# Side-chain replacements in a nanobody against a CheY-like receiver domain

The target is a response regulator receiver domain protein (CheY-like) from Alphaproteobacteria.

Target sequence: MLSGSCVLVVEDDPLIAMVICDNVESVGGTVAGPFSTVGEALTFLTQAKIDAAIVDANLRDRDVTPLALFLMETAIPFIVYSAAGLPPELHAQHPDLPLVMKPGKPLERLFALLRNGATDAL

Starting nanobody, numbered sequentially along the chain: ELQLVESGGGLVQAGGSLTVSCAASGRTISDFILGWSRQAPGKERELVAVIFKRGSTYYADTVKGRFTISRDNAKNTLYLQMNSLKPEDTAMYYCAAVSRSRPLKTYWGQGTQVTVSG

This is the structural model for those sequences.
């Protein structure tokens, strides 16, 4: 259960976003978003706190790279949920980022990260 | 502990240029994700630009190609160079610093007004 956890959802396909948001809520989480652009997500992140994120690799304004950098530099655990894999620059610098290929189950992978706590230590 | 003070705002004609600065004290800016946001009257605060620890940048679509974020770690100062200014750029401009350590914390300056006429 994600009870009390706030999950950022950044996805430009509205049907996929709806499914992800419903899944988060069904296990007791709350949703920040959904947002369809990197810009919206970054603006939100400068003003609010979240516990985790599920983000698409390609969004309406650009690829996820700046958002992923923000999440990594702030130690917020996240899953990239993508049809095409990681953007090339991001893959070259951070090949081991948690990635779930569509139509996989990104929330199950996110649960594993949160229960481990390794990315959220201190 | 971290304090941020913006300066350099003012009135400028459309098509003109302006640089705003953010002087930091109390801590070194290299410890933070740094950015500029702006807020026009009656609107929500909008993130304009970010510079990450390794120097990668992000720009909002509304300013891409016209604005440049930079920093000088030795002077502990963040800059925003604004070119080809439009009336739509009129806003209070705030610098921001986001802590990488826990608890996550965002520090804001008090802002500097930029007004673009014409």
């Amino acid at each position: 259960m994600l009870s009390g956890s706030c999950v950022l959802v950044v996805e430009d396909d509205p049907l996929i976003a709806m499914v992800i948001c419903d899944n988060v809520e069904s296990v007791g989480g709350t949703v920040a978003g959904p947002f369809s652009t990197v810009g919206e997500a970054l603006t939100f992140l400068t003003q609010a706190k979240i516990d985790a994120a599920i983000v698409d690799a390609n969004l309406r304004d650009r690829d996820v790279t700046p958002l992923a950098l923000f999440l990594m530099e702030t130690a917020i655990p996240f899953i990239v949920y993508s049809a095409a894999g990681l953007p090339p620059e991001l893959h070259a610098q951070h090949p081991d980022l948690p990635l779930v290929m569509k139509p996989g189950k990104p929330l199950e992978r996110l649960f594993a990260l949160l229960r481990n706590g390794a990315t959220d230590a201190l | 502990e971290l304090q941020l003070v913006e300066s350099g705002g003012g009135l400028v004609q459309a098509g003109g240029s302006l640089t705003v600065s953010c002087a930091a004290s109390g801590r070194t800016i290299s410890d933070f994700i740094l950015g500029w946001s702006r807020q026009a009257p009656g609107k929500e605060r909008e993130l304009v630009a970010v510079i990450f620890k390794r120097g990668s940048t992000y720009y909002a679509d509304t300013v891409k190609g016209r604005f440049t974020i930079s920093r000088d770690n030795a002077k502990n100062t963040l800059y925003l160079q604004m070119n080809s200014l439009k009336p739509e750029d009129t806003a209070m401009y705030y610098c921001a610093a986001v802590s990488r350590s826990r608890p996550l914390k965002t520090y804001w300056g008090q802002g500097t007004q930029v007004t673009v006429s014409g």

All structures and binding changes described here are computational predictions, not experimental observations.

## Round 1: I33E and T106Y

Binder I33 in CDR1 rests against target F70 and E73, while T106 in CDR3 hydrogen-bonds to the target T46 backbone. Introducing I33E and T106Y greatly weakens predicted binding. No reliable binding arrangement emerges, possibly because the glutamate faces the like charge of E73. The starting sequence remains the working design.

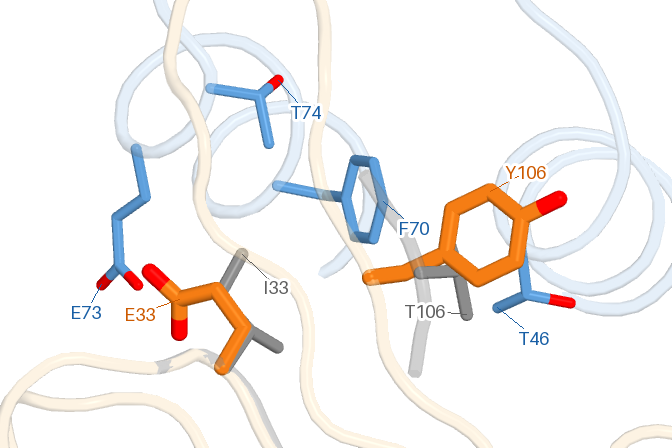
I33E and T106Y overlaid on the earlier pose near target T46, F70 and E73, with old side chains gray, new ones orange and target residues blue. Throughout, dashed lines are the polar contacts of just the one model drawn; the description keeps to bonds found in a majority of the models.

## Round 2: Y58D and R102Q

Y58 in CDR2 covers target V38, G39, L42, R62 and P66, and R102 in CDR3 touches target L122. After Y58D and R102Q, the binder is expected to show a large loss in affinity. Its placement becomes uncertain; aspartate probably suits this mostly nonpolar patch poorly.

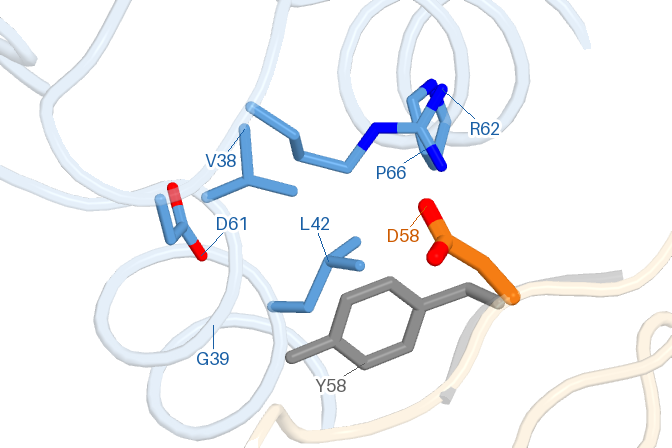
Y58D overlaid on the earlier pose near target V38, L42, R62 and P66.

## Round 3: K53R and S99I

K53 in CDR2 lies against target E73, and S99 in CDR3 grazes target T74. The K53R/S99I variant is predicted to perform worse than the working design. R53 adds a salt bridge and a backbone hydrogen bond to E73, while I99 makes no lasting contact. Binder L104 reaches target F70, but binder R100 leaves E73, suggesting that the arginines compete for it.

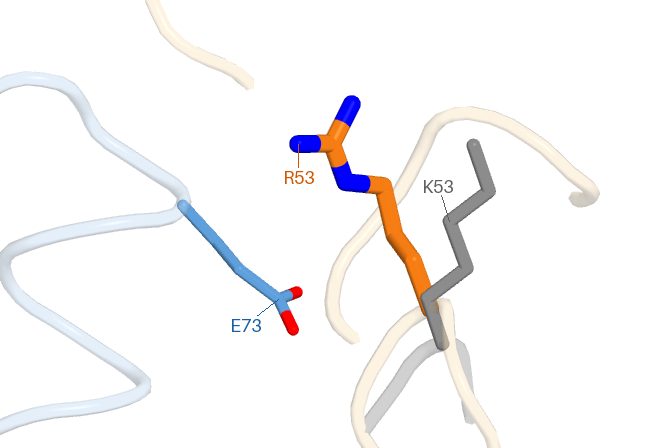
K53R beside target E73.

## Round 4: I33V and Y58I

Here I33V and Y58I are examined, altering binder contacts with target F70 and E73 and with the target patch around L42, respectively. Predicted binding is sharply diminished. The complex cannot be modelled reliably, perhaps because the smaller side chains, although hydrophobic, leave gaps.

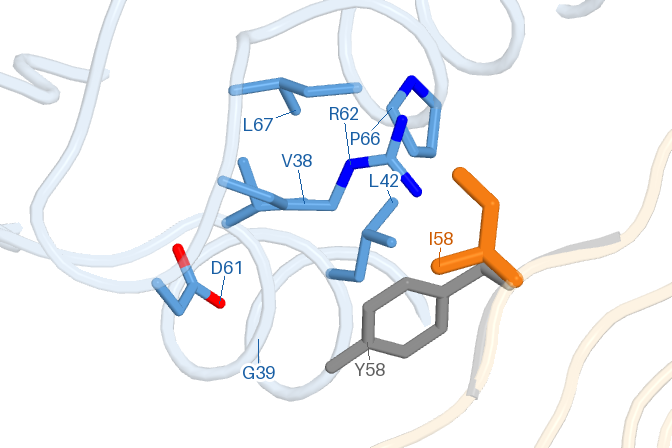
Y58I overlaid on the earlier pose near target V38, L42 and P66.

## Round 5: S56A and V98I

S56 in CDR2 brushes target L69, and V98 in CDR3 sits against target F70. The S56A/V98I change helps predicted binding, and both replacements enter the working design. The new residues keep the same contacts, while binder R102 gains a hydrogen bond to the target A75 backbone. Isoleucine may fill the space beside F70 better, although neither replacement is tested alone.

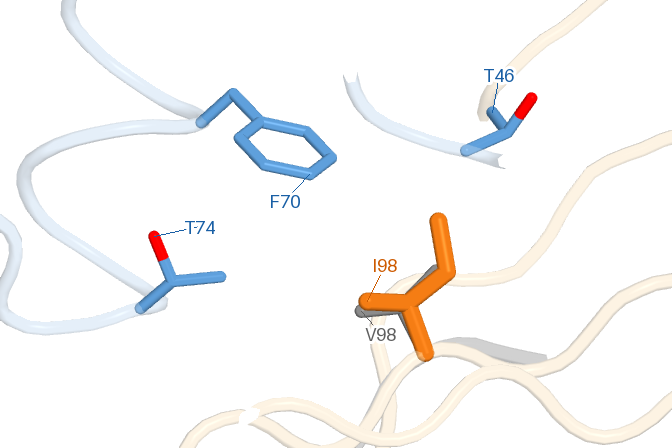
V98I among target T46, F70 and T74.

## Round 6: R100H and R102Y

In the working design's CDR3, R100 forms a salt bridge with target E73, and R102 bonds to the target A75 backbone. Combining R100H with R102Y severely weakens computed binding. No dependable pose results, plausibly because neither ring reproduces arginine's reach and charge.

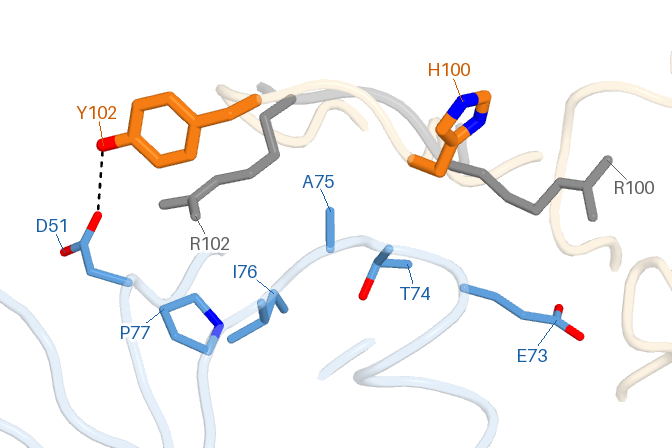
R100H and R102Y near target E73, T74 and A75.

## Round 7: Y58V and R100Y

Binder Y58 contacts target V38, L42 and P66, while binder R100 pairs with target E73. After Y58V and R100Y, predicted affinity falls far below that of the working design. The new contacts are unresolved, but loss of both aromatic coverage and a charge pair could account for the decline.

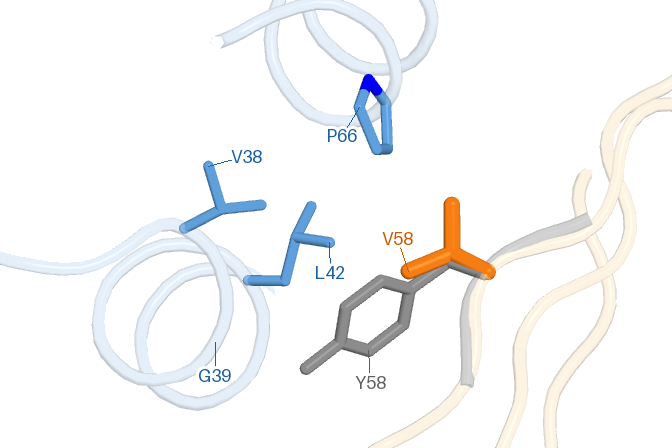
Y58V overlaid on the earlier pose near target V38, G39, L42 and P66.

## Round 8: R100Y and L104E

Within CDR3, R100 pairs with target E73 and L104 leans on target T74. The R100Y/L104E variant performs worse than the working design in the prediction. Y100 meets E73 and T74 without a salt bridge, and E104 only skims target K49. Binder L47 loses target T46, and binder R102 loses its bond to target A75. The cost probably reflects both lost charge pairing and reduced nonpolar contact.

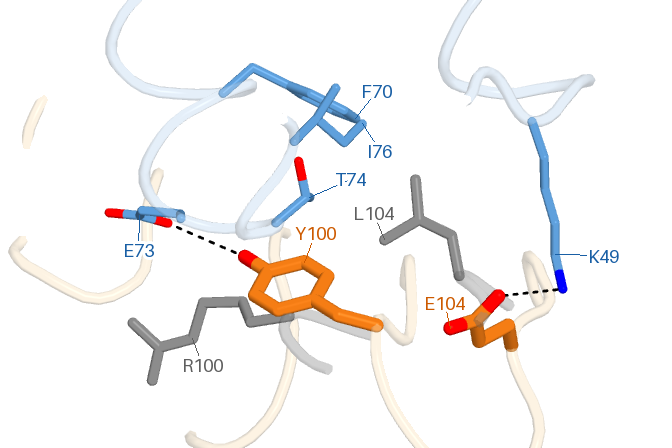
R100Y and L104E near target K49, E73 and T74.

## Round 9: I33H and K53Y

This round examines I33H and K53Y, where binder I33 touches target F70 and E73 and binder K53 makes a backbone hydrogen bond to E73. Modelled binding is greatly diminished. The binder finds no convincing position; a polar ring may fit poorly against F70.

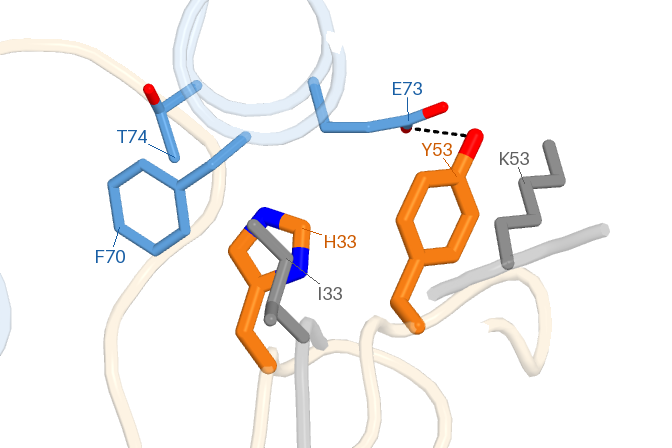
I33H and K53Y near target F70, E73 and T74.

## Round 10: I33G and R100K

Binder I33 and R100 both engage target E73, with I33 also covering target F70. The I33G/R100K change badly hurts predicted binding. No trustworthy pose remains. Glycine removes the packing side chain, and lysine, although positive, may not match arginine's geometry.

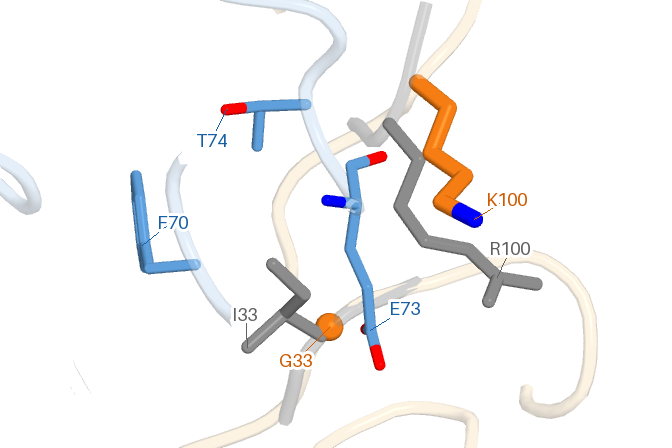
I33G and R100K overlaid on the earlier pose near target F70, E73 and T74.

## Round 11: K53F and T106S

Binder K53 and T106 hydrogen-bond to target E73 and T46, respectively. Pairing K53F with T106S strongly weakens predicted binding. The resulting interface is uncertain, though losing a positive charge near E73 or threonine's methyl group near T46 could contribute.

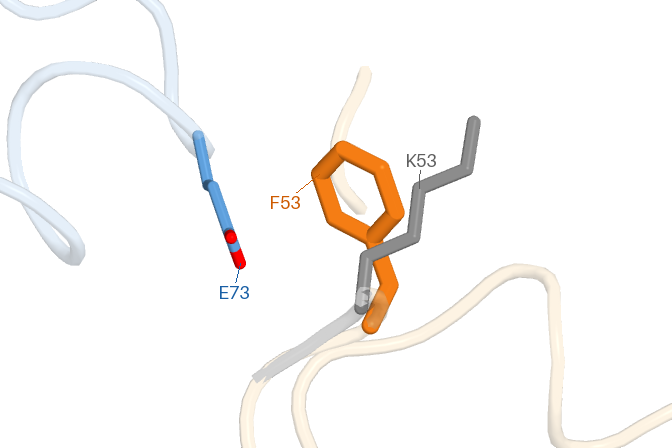
K53F beside target E73.

## Round 12: F52A and A56L

In CDR2, F52 spans target P66, L69, F70 and E73, whereas A56 only brushes L69. After F52A and A56L, the binder is expected to lose much of its affinity. Its orientation is undetermined, suggesting that a nearby leucine cannot compensate for the missing ring on this helix.

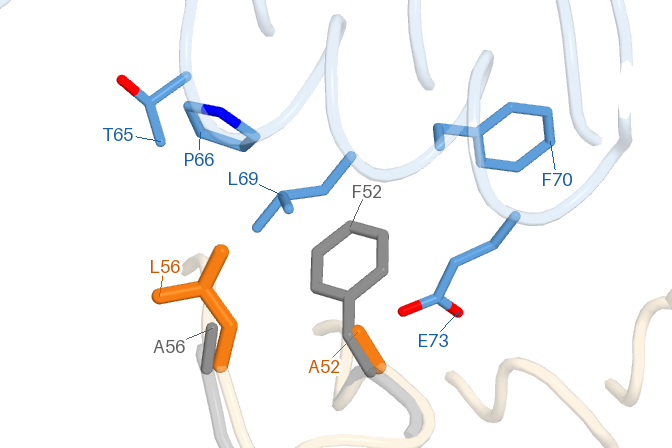
F52A and A56L overlaid on the earlier pose near target P66, L69, F70 and E73.

## Round 13: I98Y and L104Q

In CDR3, I98 contacts target F70 and L104 contacts target T74. The I98Y/L104Q variant is predicted to perform far worse than the working design. Y98 touches target T46 and F70. Q104 lies against target K49 and I76, with backbone hydrogen bonds involving K49 and I50. However, binder W108 loses T46 and binder R102 loses its bond to target A75, so the new contacts may displace more valuable ones.

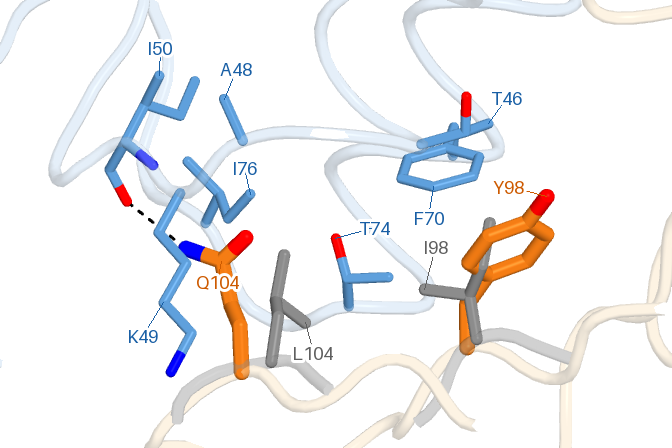
I98Y and L104Q among target T46, K49, I50, F70 and I76.

## Round 14: I33R and R102K

Here I33R and R102K are examined, at binder positions that touch target F70 and E73 and the target A75 backbone, respectively. Computed binding is much diminished. No clear pose emerges. Arginine may be too long for the space beside F70, and lysine may not sustain the backbone bond.

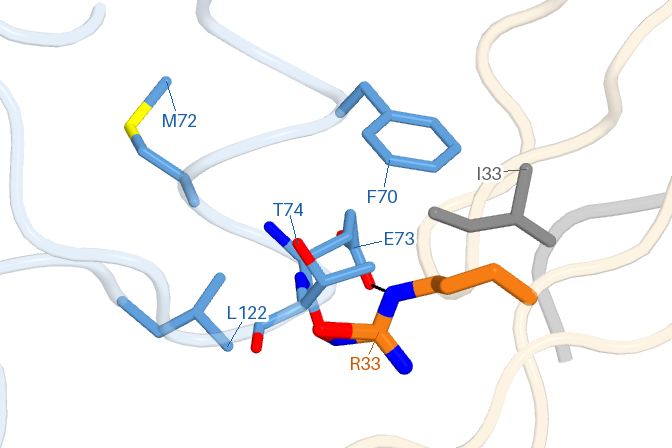
I33R near target F70, E73 and T74.

## Round 15: P103E and L104M

In CDR3, P103 has no persistent target contact, and L104 rests on target T74. The P103E/L104M change greatly helps predicted binding, and both replacements join the working design. M104 nestles among target L45, K49, F70, T74 and I76, while E103 grazes K49. Binder R102 gains a backbone-to-backbone hydrogen bond with T74. Flexible methionine probably fits this largely nonpolar pocket, and removing proline may let the loop adjust; their contributions are not separated.

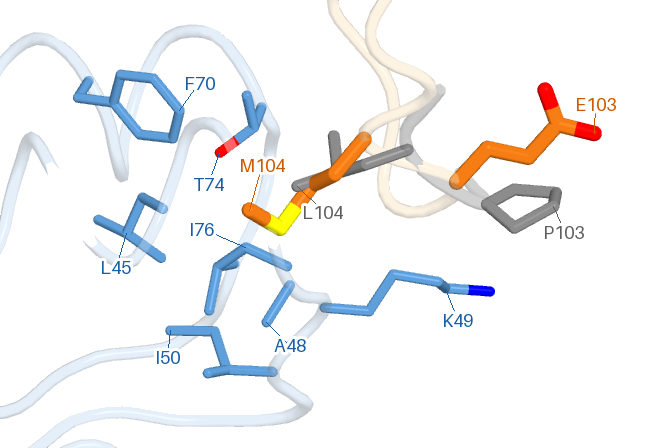
P103E and L104M among target L45, K49, F70, T74 and I76.

## Round 16: R102A and M104F

Binder R102 now bonds to the target backbone at T74 and A75 and lies along A75, I76 and P77, while binder M104 occupies the neighbouring pocket. Introducing R102A and M104F greatly weakens predicted binding. A102 scarcely reaches target K49, and F104 contacts only target A48 and K49. The rigid ring seems unable to enter the pocket, although removing arginine could also reposition the loop.

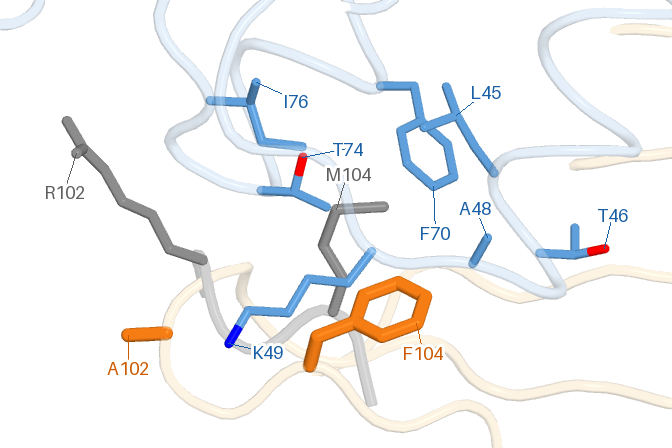
R102A and M104F near target A48, K49, T74 and I76.

## What the target favors

The best design carries S56A, V98I, P103E and L104M. It has a confidently modelled interface and is predicted to bind far better than the starting nanobody.

Final sequence: ELQLVESGGGLVQAGGSLTVSCAASGRTISDFILGWSRQAPGKERELVAVIFKRGATYYADTVKGRFTISRDNAKNTLYLQMNSLKPEDTAMYYCAAISRSREMKTYWGQGTQVTVSG

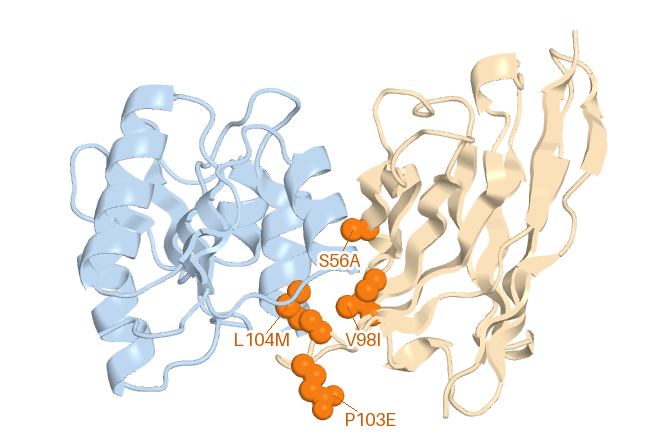
The final complex, with the target pale blue, the binder pale orange and side chains that differ from the start as orange spheres.

The predictions favor closely fitted hydrophobic binder residues around target F70: isoleucine at 33 and 98, phenylalanine at 52 and methionine at 104, accompanied by A56 and E103. Binder Y58 supplies aromatic coverage of target V38, L42 and P66. Binder T106 and the unvaried framework residues L47 and W108 meet the target helix around T46.

The favored polar contacts come from binder K53 and R100 at target E73, and from binder R102 along the target backbone at T74 and A75. Predicted binding falls in variants that shrink 33, 52 or 58, put charge at 33, replace K53, R100, R102 or T106, or place rings at 98 or 104 or polar groups at 104. Because every replacement is tested with a partner, these preferences for individual positions remain inferences.